Scientist: The target is a peptidylprolyl isomerase from Bacteroidota: MKNLITCLCLTAFAFVAQAQEPTKYQKGRATLFSTYIADKMDLNEDQEKLVYNVMLERVVNANAKIKANKDISKEDKQAIYKAEFSNAQNKLAAEFGEKQARKMMLLSNEARKNADKQ

The starting design is an 82-residue minibinder: SDDAAEDFFFALAGDPSATAEQLAEGVRLLIAFIRDRKVDGFSEEDLEKYRAAVEKAGGDEDKLLATLYDLLNAYMFSQEPD

Predicted structure:
Amino acid sequence: MKNLITCLCLTAFAFVAQAQEPTKYQKGRATLFSTYIADKMDLNEDQEKLVYNVMLERVVNANAKIKANKDISKEDKQAIYKAEFSNAQNKLAAEFGEKQARKMMLLSNEARKNADKQ
Amino acid sequence: SDDAAEDFFFALAGDPSATAEQLAEGVRLLIAFIRDRKVDGFSEEDLEKYRAAVEKAGGDEDKLLATLYDLLNAYMFSQEPD
């Protein structure tokens, strides 16, 4: 009885542990966004960390949904990006207001555009 | 080039001196750019929604800036690489 319960707990724990570890690439993307936004909007450390966490969640969730569908179409991939963009904007609006959130999202696209040029 | 057009729209959206007329014209130019390039993910119905929002704003700078921001962000999202 104890061994079955222990096995089940270890299996469940291992499953949870494998689910959503951000990669170095995903963390780098989130840093790209949050550093640029914080610089342009003169955010303090706590505000920058909040933006980082929102952007990290955005990137991780988009990548996970795309990976779940190996043969995903370009249209469906773009729909995932749109949905996660909107989710991130809504979370930022709850913390900073709608006007500031729109600016933050614009700056994230500008940061990506600038990085892609280099 | 597309990079130069994008730079123009970002500069306009970030310009604290931009007038309502400049913002309205910016939205119209961005609509025309999207239409001319046949950018994926924008139906004519979508573009008409933005054009109508410019007219409905009636010179309100905050509404015009929000419209420009929304359209520019949607355009940039459509440019996500595979």
């Amino acid at each position: 009885m104890k061994n079955l319960i222990t096995c089940l707990c270890l299996t469940a724990f291992a499953f949870v542990a494998q689910a959503q570890e951000p990669t170095k690439y995903q963390k780098g993307r989130a840093t790209l966004f949050s550093t640029y936004i914080a610089d342009k909007m003169d955010l303090n450390e706590d505000q920058e960390k909040l933006v980082y966490n929102v952007m990290l969640e955005r990137v991780v969730n988009a990548n996970a949904k795309i990976k779940a569908n190996k043969d995903i179409s370009k249209e469906d991939k773009q729909a995932i990006y749109k949905a996660e963009f909107s989710n991130a904007q809504n979370k930022l609006a709850a913390e900073f207001g709608e006007k500031q959130a729109r600016k933050m999202m614009l700056l994230s696209n500008e940061a990506r555009k600038n990085a892609d040029k280099q | 080039s597309d990079d130069a057009a994008e730079d123009f729209f970002f500069a306009l959206a970030g310009d604290p001196s931009a007038t309502a007329e400049q913002l309205a014209e910016g939205v119209r130019l961005l609509i025309a750019f999207i239409r001319d390039r046949k950018v994926d993910g924008f139906s004519e119905e979508d573009l008409e929604k933005y054009r109508a929002a410019v007219e409905k704003a009636g010179g309100d700078e905050d509404k015009l800036l929000a419209t420009l921001y929304d359209l520019l962000n949607a355009y940039m999202f459509s440019q996500e690489p595979d």

How does it sit on the target?

Colleague: The structures are computed rather than measured, so every effect on binding is a prediction too. The binder's fourth helix lays Tyr69, Leu72, Asn73, Met76 and Phe77 along a helical target surface that includes Tyr81, Phe85, Arg102, Leu106 and Asn109. From the first helix, Phe10 rests against target Leu106, Asn109, Glu110 and Lys113, while binder Glu6 and Asp7 form salt bridges to that lysine. In the binder's loops, Asp40 pairs with target Lys74, and Glu80 with target Arg112.

Scientist: What does M76V+D82Y do?

Colleague: Predicted affinity decreases. Binder Met76 originally lies against target Asn109 and Lys113, with a backbone hydrogen bond to Arg112, while the binder's terminal Asp82 only grazes the target. The variant cannot be placed reliably, so its contacts offer no explanation. The starting design remains the current lead.

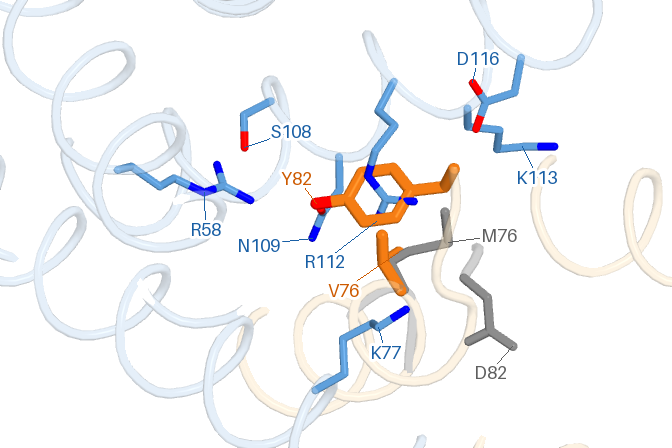
M76V+D82Y laid onto the earlier pose, with old side chains gray, new ones orange and target residues, including Asn109, Arg112 and Lys113, blue. The close-ups each come from a single predicted structure, whose polar contacts are dashed; the text counts only contacts that most of the models share.

Scientist: And F10K, in the first helix?

Colleague: Predicted affinity increases greatly. Lys10 trades the ring's broad packing for contact and a salt bridge with target Glu110, suggesting that a positive charge suits this spot better. Binder Asp7 loses its salt bridges, but binder Asp70 and Asn73 gain contacts with target Arg102. This variant becomes the current lead.

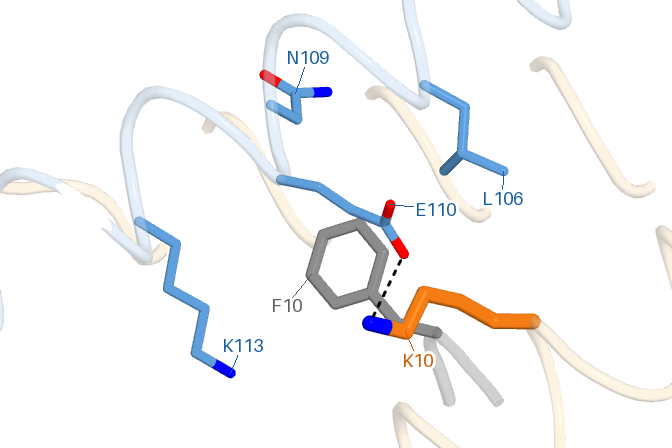
F10K with target Leu106, Asn109, Glu110 and Lys113.

Scientist: How does L72M+F77E fare?

Colleague: It brings a large decrease in predicted affinity. Met72 touches target Leu106 as leucine does. Glu77 gains a salt bridge to target Arg58 and still meets Phe85, but gives up the ring's packing against Tyr81 and Lys82. A charge probably fits this largely nonpolar patch poorly, though neither replacement is isolated.

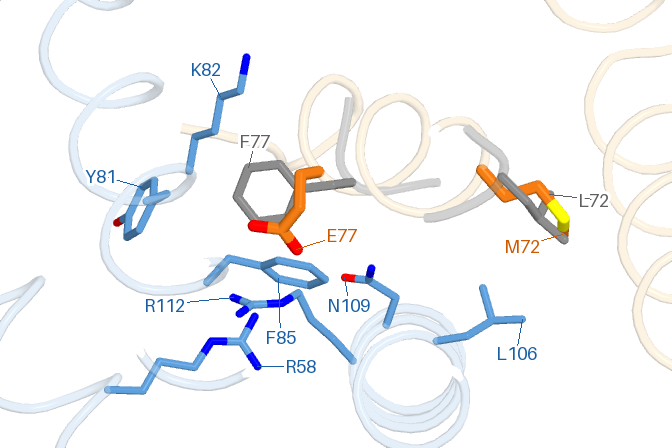
L72M+F77E with target Arg58, Tyr81, Lys82, Phe85 and Leu106.

Scientist: What about E61K?

Colleague: Predicted affinity is essentially unchanged. Neither side chain at this fourth-helix position keeps contact with the target, which may be why reversing the charge matters so little. The current lead retains Glu61.

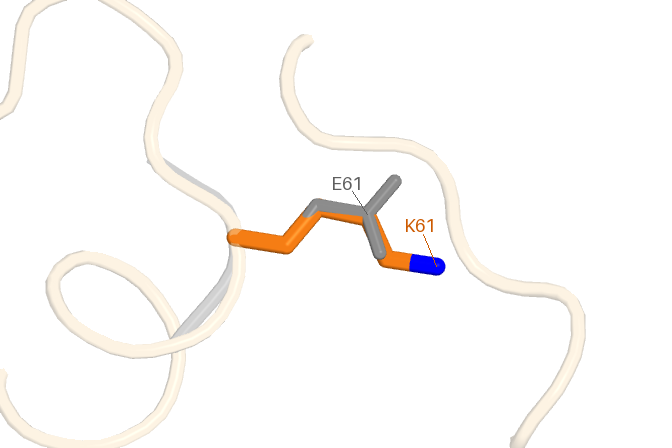
E61K, with no target residue near enough to draw.

Scientist: What happens with F77Y+D82E?

Colleague: Predicted affinity holds about level. Tyr77 keeps target Tyr81 and Phe85 as neighbors and exchanges Lys82 for Arg112. At the binder's tail, Glu82 replaces a backbone hydrogen bond to target Arg112 with a salt bridge and also touches Tyr81. The contacts rearrange without evident benefit, and neither replacement is kept.

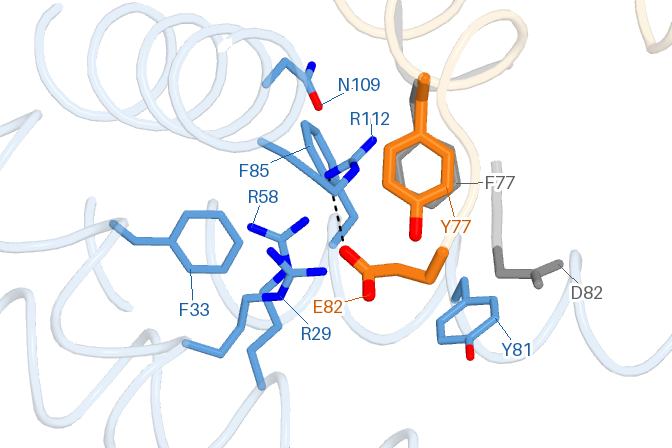
F77Y+D82E with target Tyr81, Phe85 and Arg112.

Scientist: And D70E+M76L, both in the fourth helix?

Colleague: Predicted affinity decreases sharply. In the current lead, Asp70 forms a salt bridge with target Arg102, and Met76 lies against target Leu106, Asn109 and Glu110. Both replacements preserve chemical character while altering reach or branching, yet no dependable binding arrangement emerges, leaving the cause unclear.

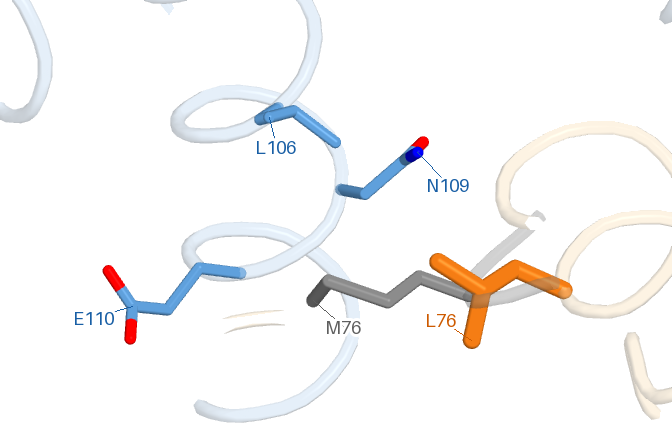
M76L with target Leu106, Asn109 and Glu110.

Scientist: What comes of L65F+F77Y?

Colleague: There is a large decrease in predicted affinity. Phe65 loses leucine's faint touch on target Lys99, and Tyr77 meets target Tyr81 and Phe85 but not Lys82. Binder Lys10 also stops packing against target Glu110. Since Tyr77 is tolerated alongside D82E, its added hydroxyl alone is an unconvincing explanation.

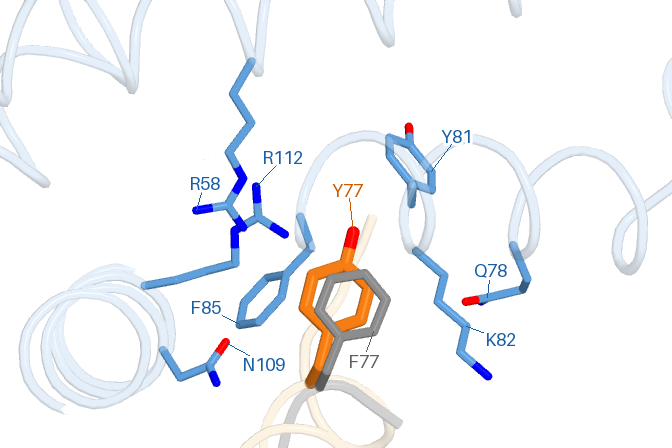
F77Y with target Tyr81, Lys82 and Phe85.

Scientist: How about V27I+F77V?

Colleague: Predicted affinity increases, and both replacements join the current lead. Val77 preserves packing against target Tyr81, Lys82 and Phe85, so this patch apparently needs no aromatic ring. Binder Gly41 gains a backbone hydrogen bond to target Lys82. Position 27, in the binder's second helix, has no lasting target contact before or after, but an indirect contribution remains possible.

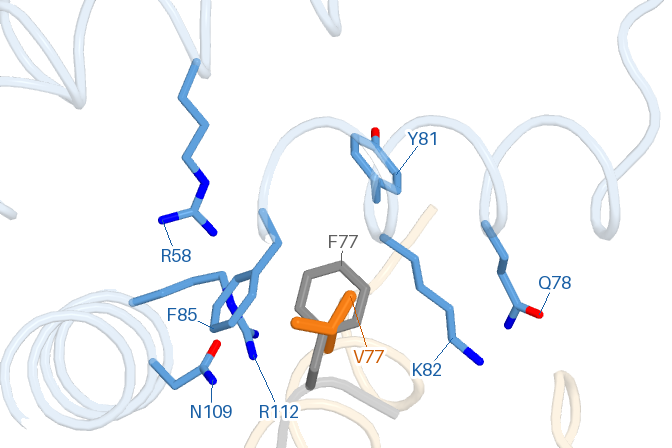
F77V with target Gln78, Tyr81, Lys82 and Phe85.

Scientist: What does D3Q+E80I give?

Colleague: No real change in predicted affinity. Gln3 hydrogen-bonds to target Lys113 where aspartate forms a salt bridge. Ile80 still leans on target Arg112 but cannot make glutamate's salt bridges to it and Arg58. Those charge pairs seem dispensable when other contacts remain. The current lead keeps Asp3 and Glu80.

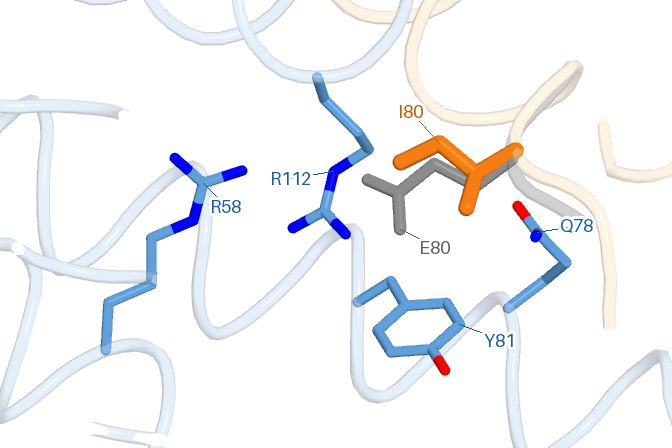
E80I with target Arg58, Gln78, Tyr81 and Arg112.

Scientist: And L65Y+Y69F?

Colleague: Predicted affinity decreases steeply. Binder position 65 has no stable target contact either way, and Phe69 meets target Arg102, Lys103 and Leu106 just as tyrosine does, despite lacking the hydroxyl. Binder Lys10 loses its packing against target Glu110, but the contacts hardly explain so large an effect.

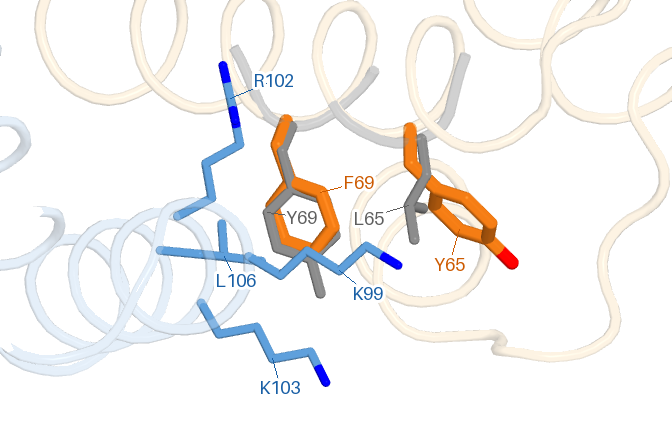
L65Y+Y69F with target Lys99, Arg102, Lys103 and Leu106.

Scientist: What if the pair is L65Y+P81A?

Colleague: Predicted affinity stays about the same, so the current lead stands. Tyr65 again finds no steady partner, and Ala81 loses only proline's glancing contacts with target Arg112 and Asp116. Tolerance of Tyr65 here points toward Y69F as the trouble in the previous variant, without proving it.

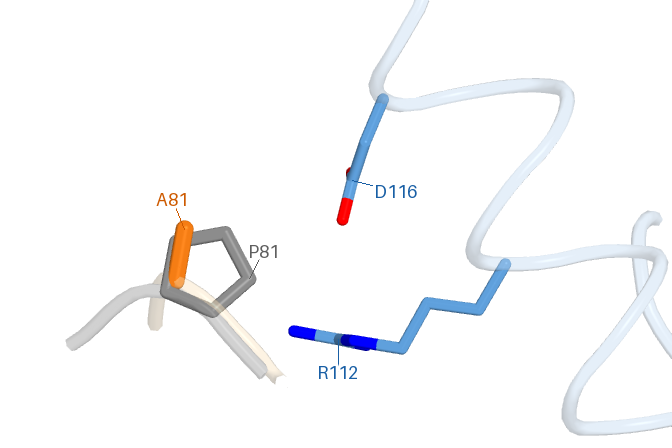
P81A with target Arg112 and Asp116.

Scientist: How does the first helix take E6Q+K10R?

Colleague: The variant's predicted affinity decreases. Gln6 stays against target Lys113, with a hydrogen bond in place of the salt bridge. Arg10 still pairs with target Glu110, but loses contact with Leu106 and brings its positive charge near Lys113. Reduced attraction and added repulsion could both contribute.

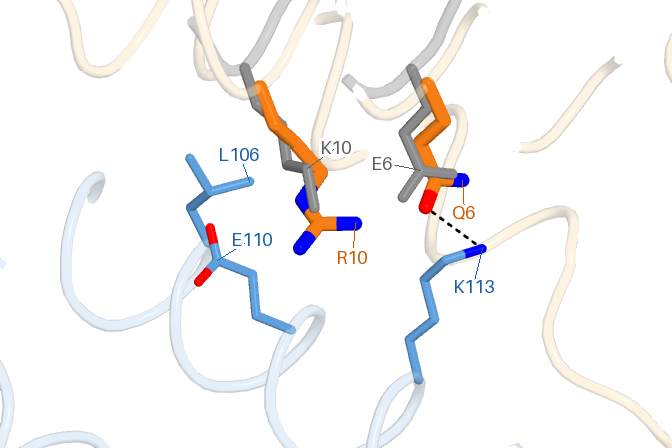
E6Q+K10R with target Leu106, Glu110 and Lys113.

Scientist: What about S43T+Y50F?

Colleague: Predicted affinity scarcely moves. Binder position 43 is in a loop and position 50 in the third helix, and neither engages the target consistently with either side chain. These replacements are not carried forward.

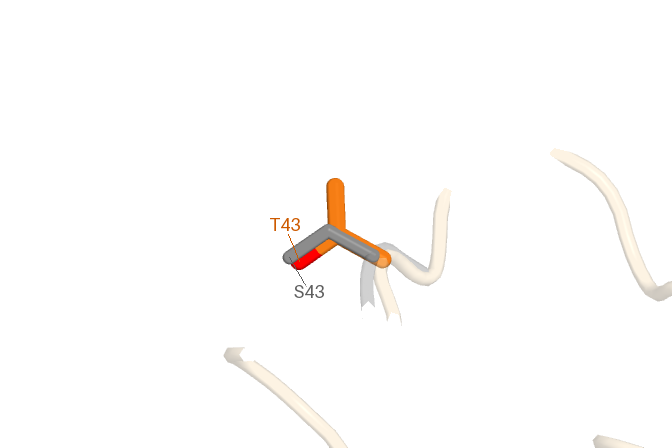
S43T, with no target residue close enough to show.

Scientist: And A13V+P81E?

Colleague: This pair increases predicted affinity and enters the current lead. In the first helix, the larger Val13 just reaches target Leu106, perhaps extending the nonpolar contact. In the tail, Glu81 has no steady partner, whereas proline brushes target Arg112 and Asp116. Such small contact changes do not settle why the pair helps or which replacement matters.

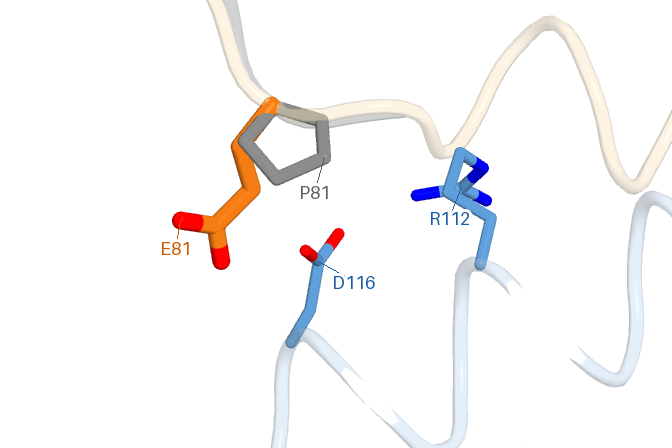
P81E with target Arg112 and Asp116.

Scientist: What follows from D70E+E80K?

Colleague: Predicted affinity decreases greatly. Binder Asp70 hydrogen-bonds to target Gln89 and pairs with Arg102, while the longer Glu70 only skims that arginine. Lys80 loses glutamate's contacts with target Arg58 and Arg112, plausibly through repulsion that the neutral Ile80 avoids. Both variants containing Glu70 fare much worse, although each carries another replacement.

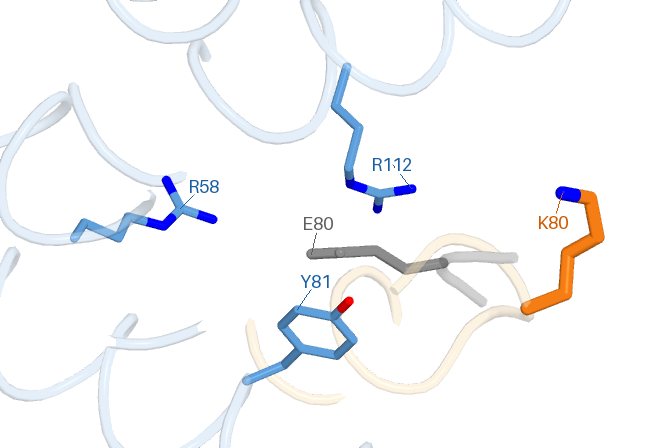
E80K with target Arg58, Tyr81 and Arg112.

Scientist: How does Y69T+M76L compare?

Colleague: It shows a decrease in predicted affinity. The short Thr69 retains target Arg102 but no longer reaches Lys103 or Leu106. Leu76 keeps methionine's contact with target Asn109 and adds a backbone hydrogen bond to Arg112. Losing the ring's coverage is a plausible cause, though binder Glu6 and Lys10 also lose some packing.

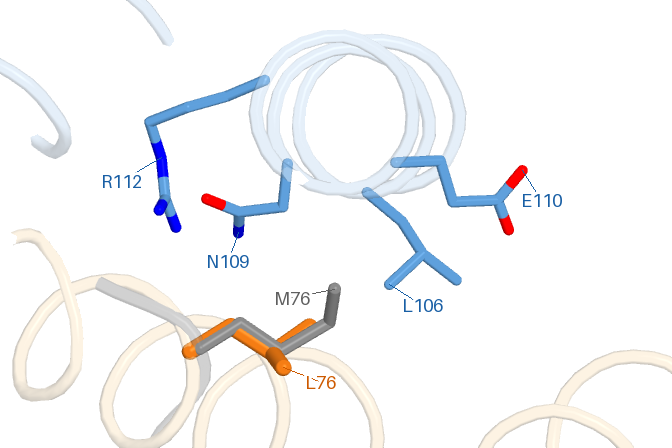
M76L with target Leu106, Asn109, Glu110 and Arg112.

Scientist: What does E6S do on its own?

Colleague: Predicted affinity decreases. Binder Glu6 both lies against target Lys113 and forms a salt bridge with it, whereas serine offers only a hydrogen bond. Together with the Gln6 variant, this suggests that a negative charge with enough reach is useful here.

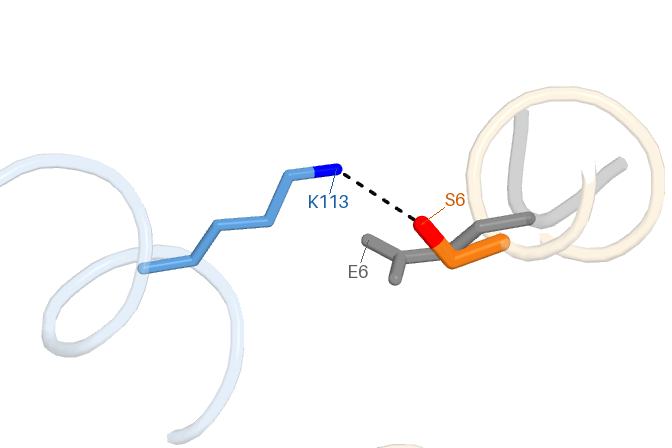
E6S with target Lys113.

Scientist: And K10I+V77A?

Colleague: The decrease in predicted affinity is large, and the binder shifts on the target. Ile10 cannot form the salt bridge to target Glu110 and instead sits against Phe85 and Arg102. Ala77 loses valine's hold on target Tyr81, Lys82 and Phe85, and binder Asp3 and Asp40 lose their salt bridges. Removing two anchors together probably unsettles the original arrangement.

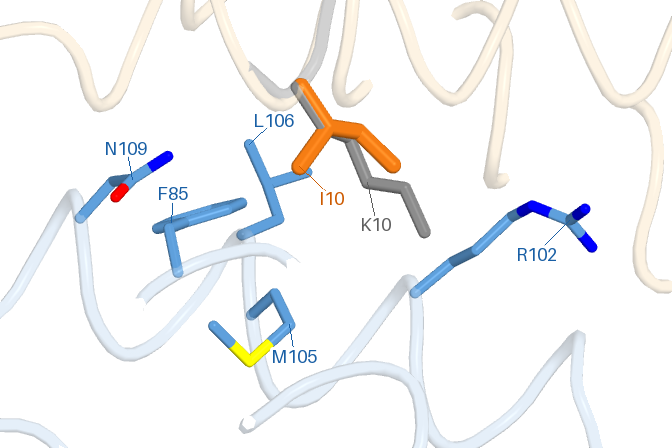
K10I, with the old binder laid onto the new pose, beside target Phe85, Arg102 and Asn109.

Scientist: Which design comes out best overall?

Colleague: The one carrying F10K+A13V+V27I+F77V+P81E, with a confidently modeled interface and far higher predicted affinity than the start: SDDAAEDFFKALVGDPSATAEQLAEGIRLLIAFIRDRKVDGFSEEDLEKYRAAVEKAGGDEDKLLATLYDLLNAYMVSQEED

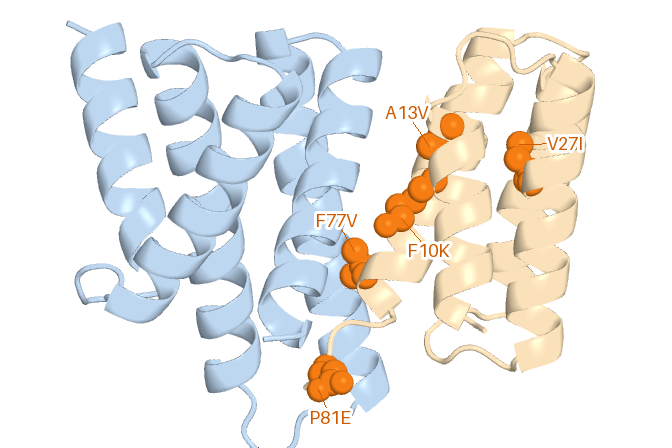
The whole final complex, with the target pale blue, the binder pale orange and side chains that differ from the start as orange spheres.

Scientist: So what does this target want from a binder?

Colleague: The predictions favor a helix covering the target's nonpolar side chains, with matched charges around it. On the binder's fourth helix, that means tyrosine at 69 and leucine at 72 against target Leu106, and a nonpolar side chain such as valine at 77 against target Tyr81, Lys82 and Phe85. Binder Asn73 packs and hydrogen-bonds between them, though no variant tests it. Met76 is worth retaining, since every pair that replaces it lowers predicted affinity.

The clearest preferences come from single replacements in the first helix: lysine at 10 facing target Glu110, and glutamate at 6 facing target Lys113. Paired replacements also suggest keeping the short acidic Asp70 opposite target Arg102. Binder position 80 accommodates glutamate or isoleucine beside target Arg112, and binder positions 43, 50 and 61 tolerate the changes tried.

The predictions argue against removing the binder's charges at 6 and 10 and, less certainly, against glutamate or alanine at 77 and lysine at 80. Even conservative replacements such as Y69F and D70E deserve caution, because both appear in variants with much lower predicted affinity.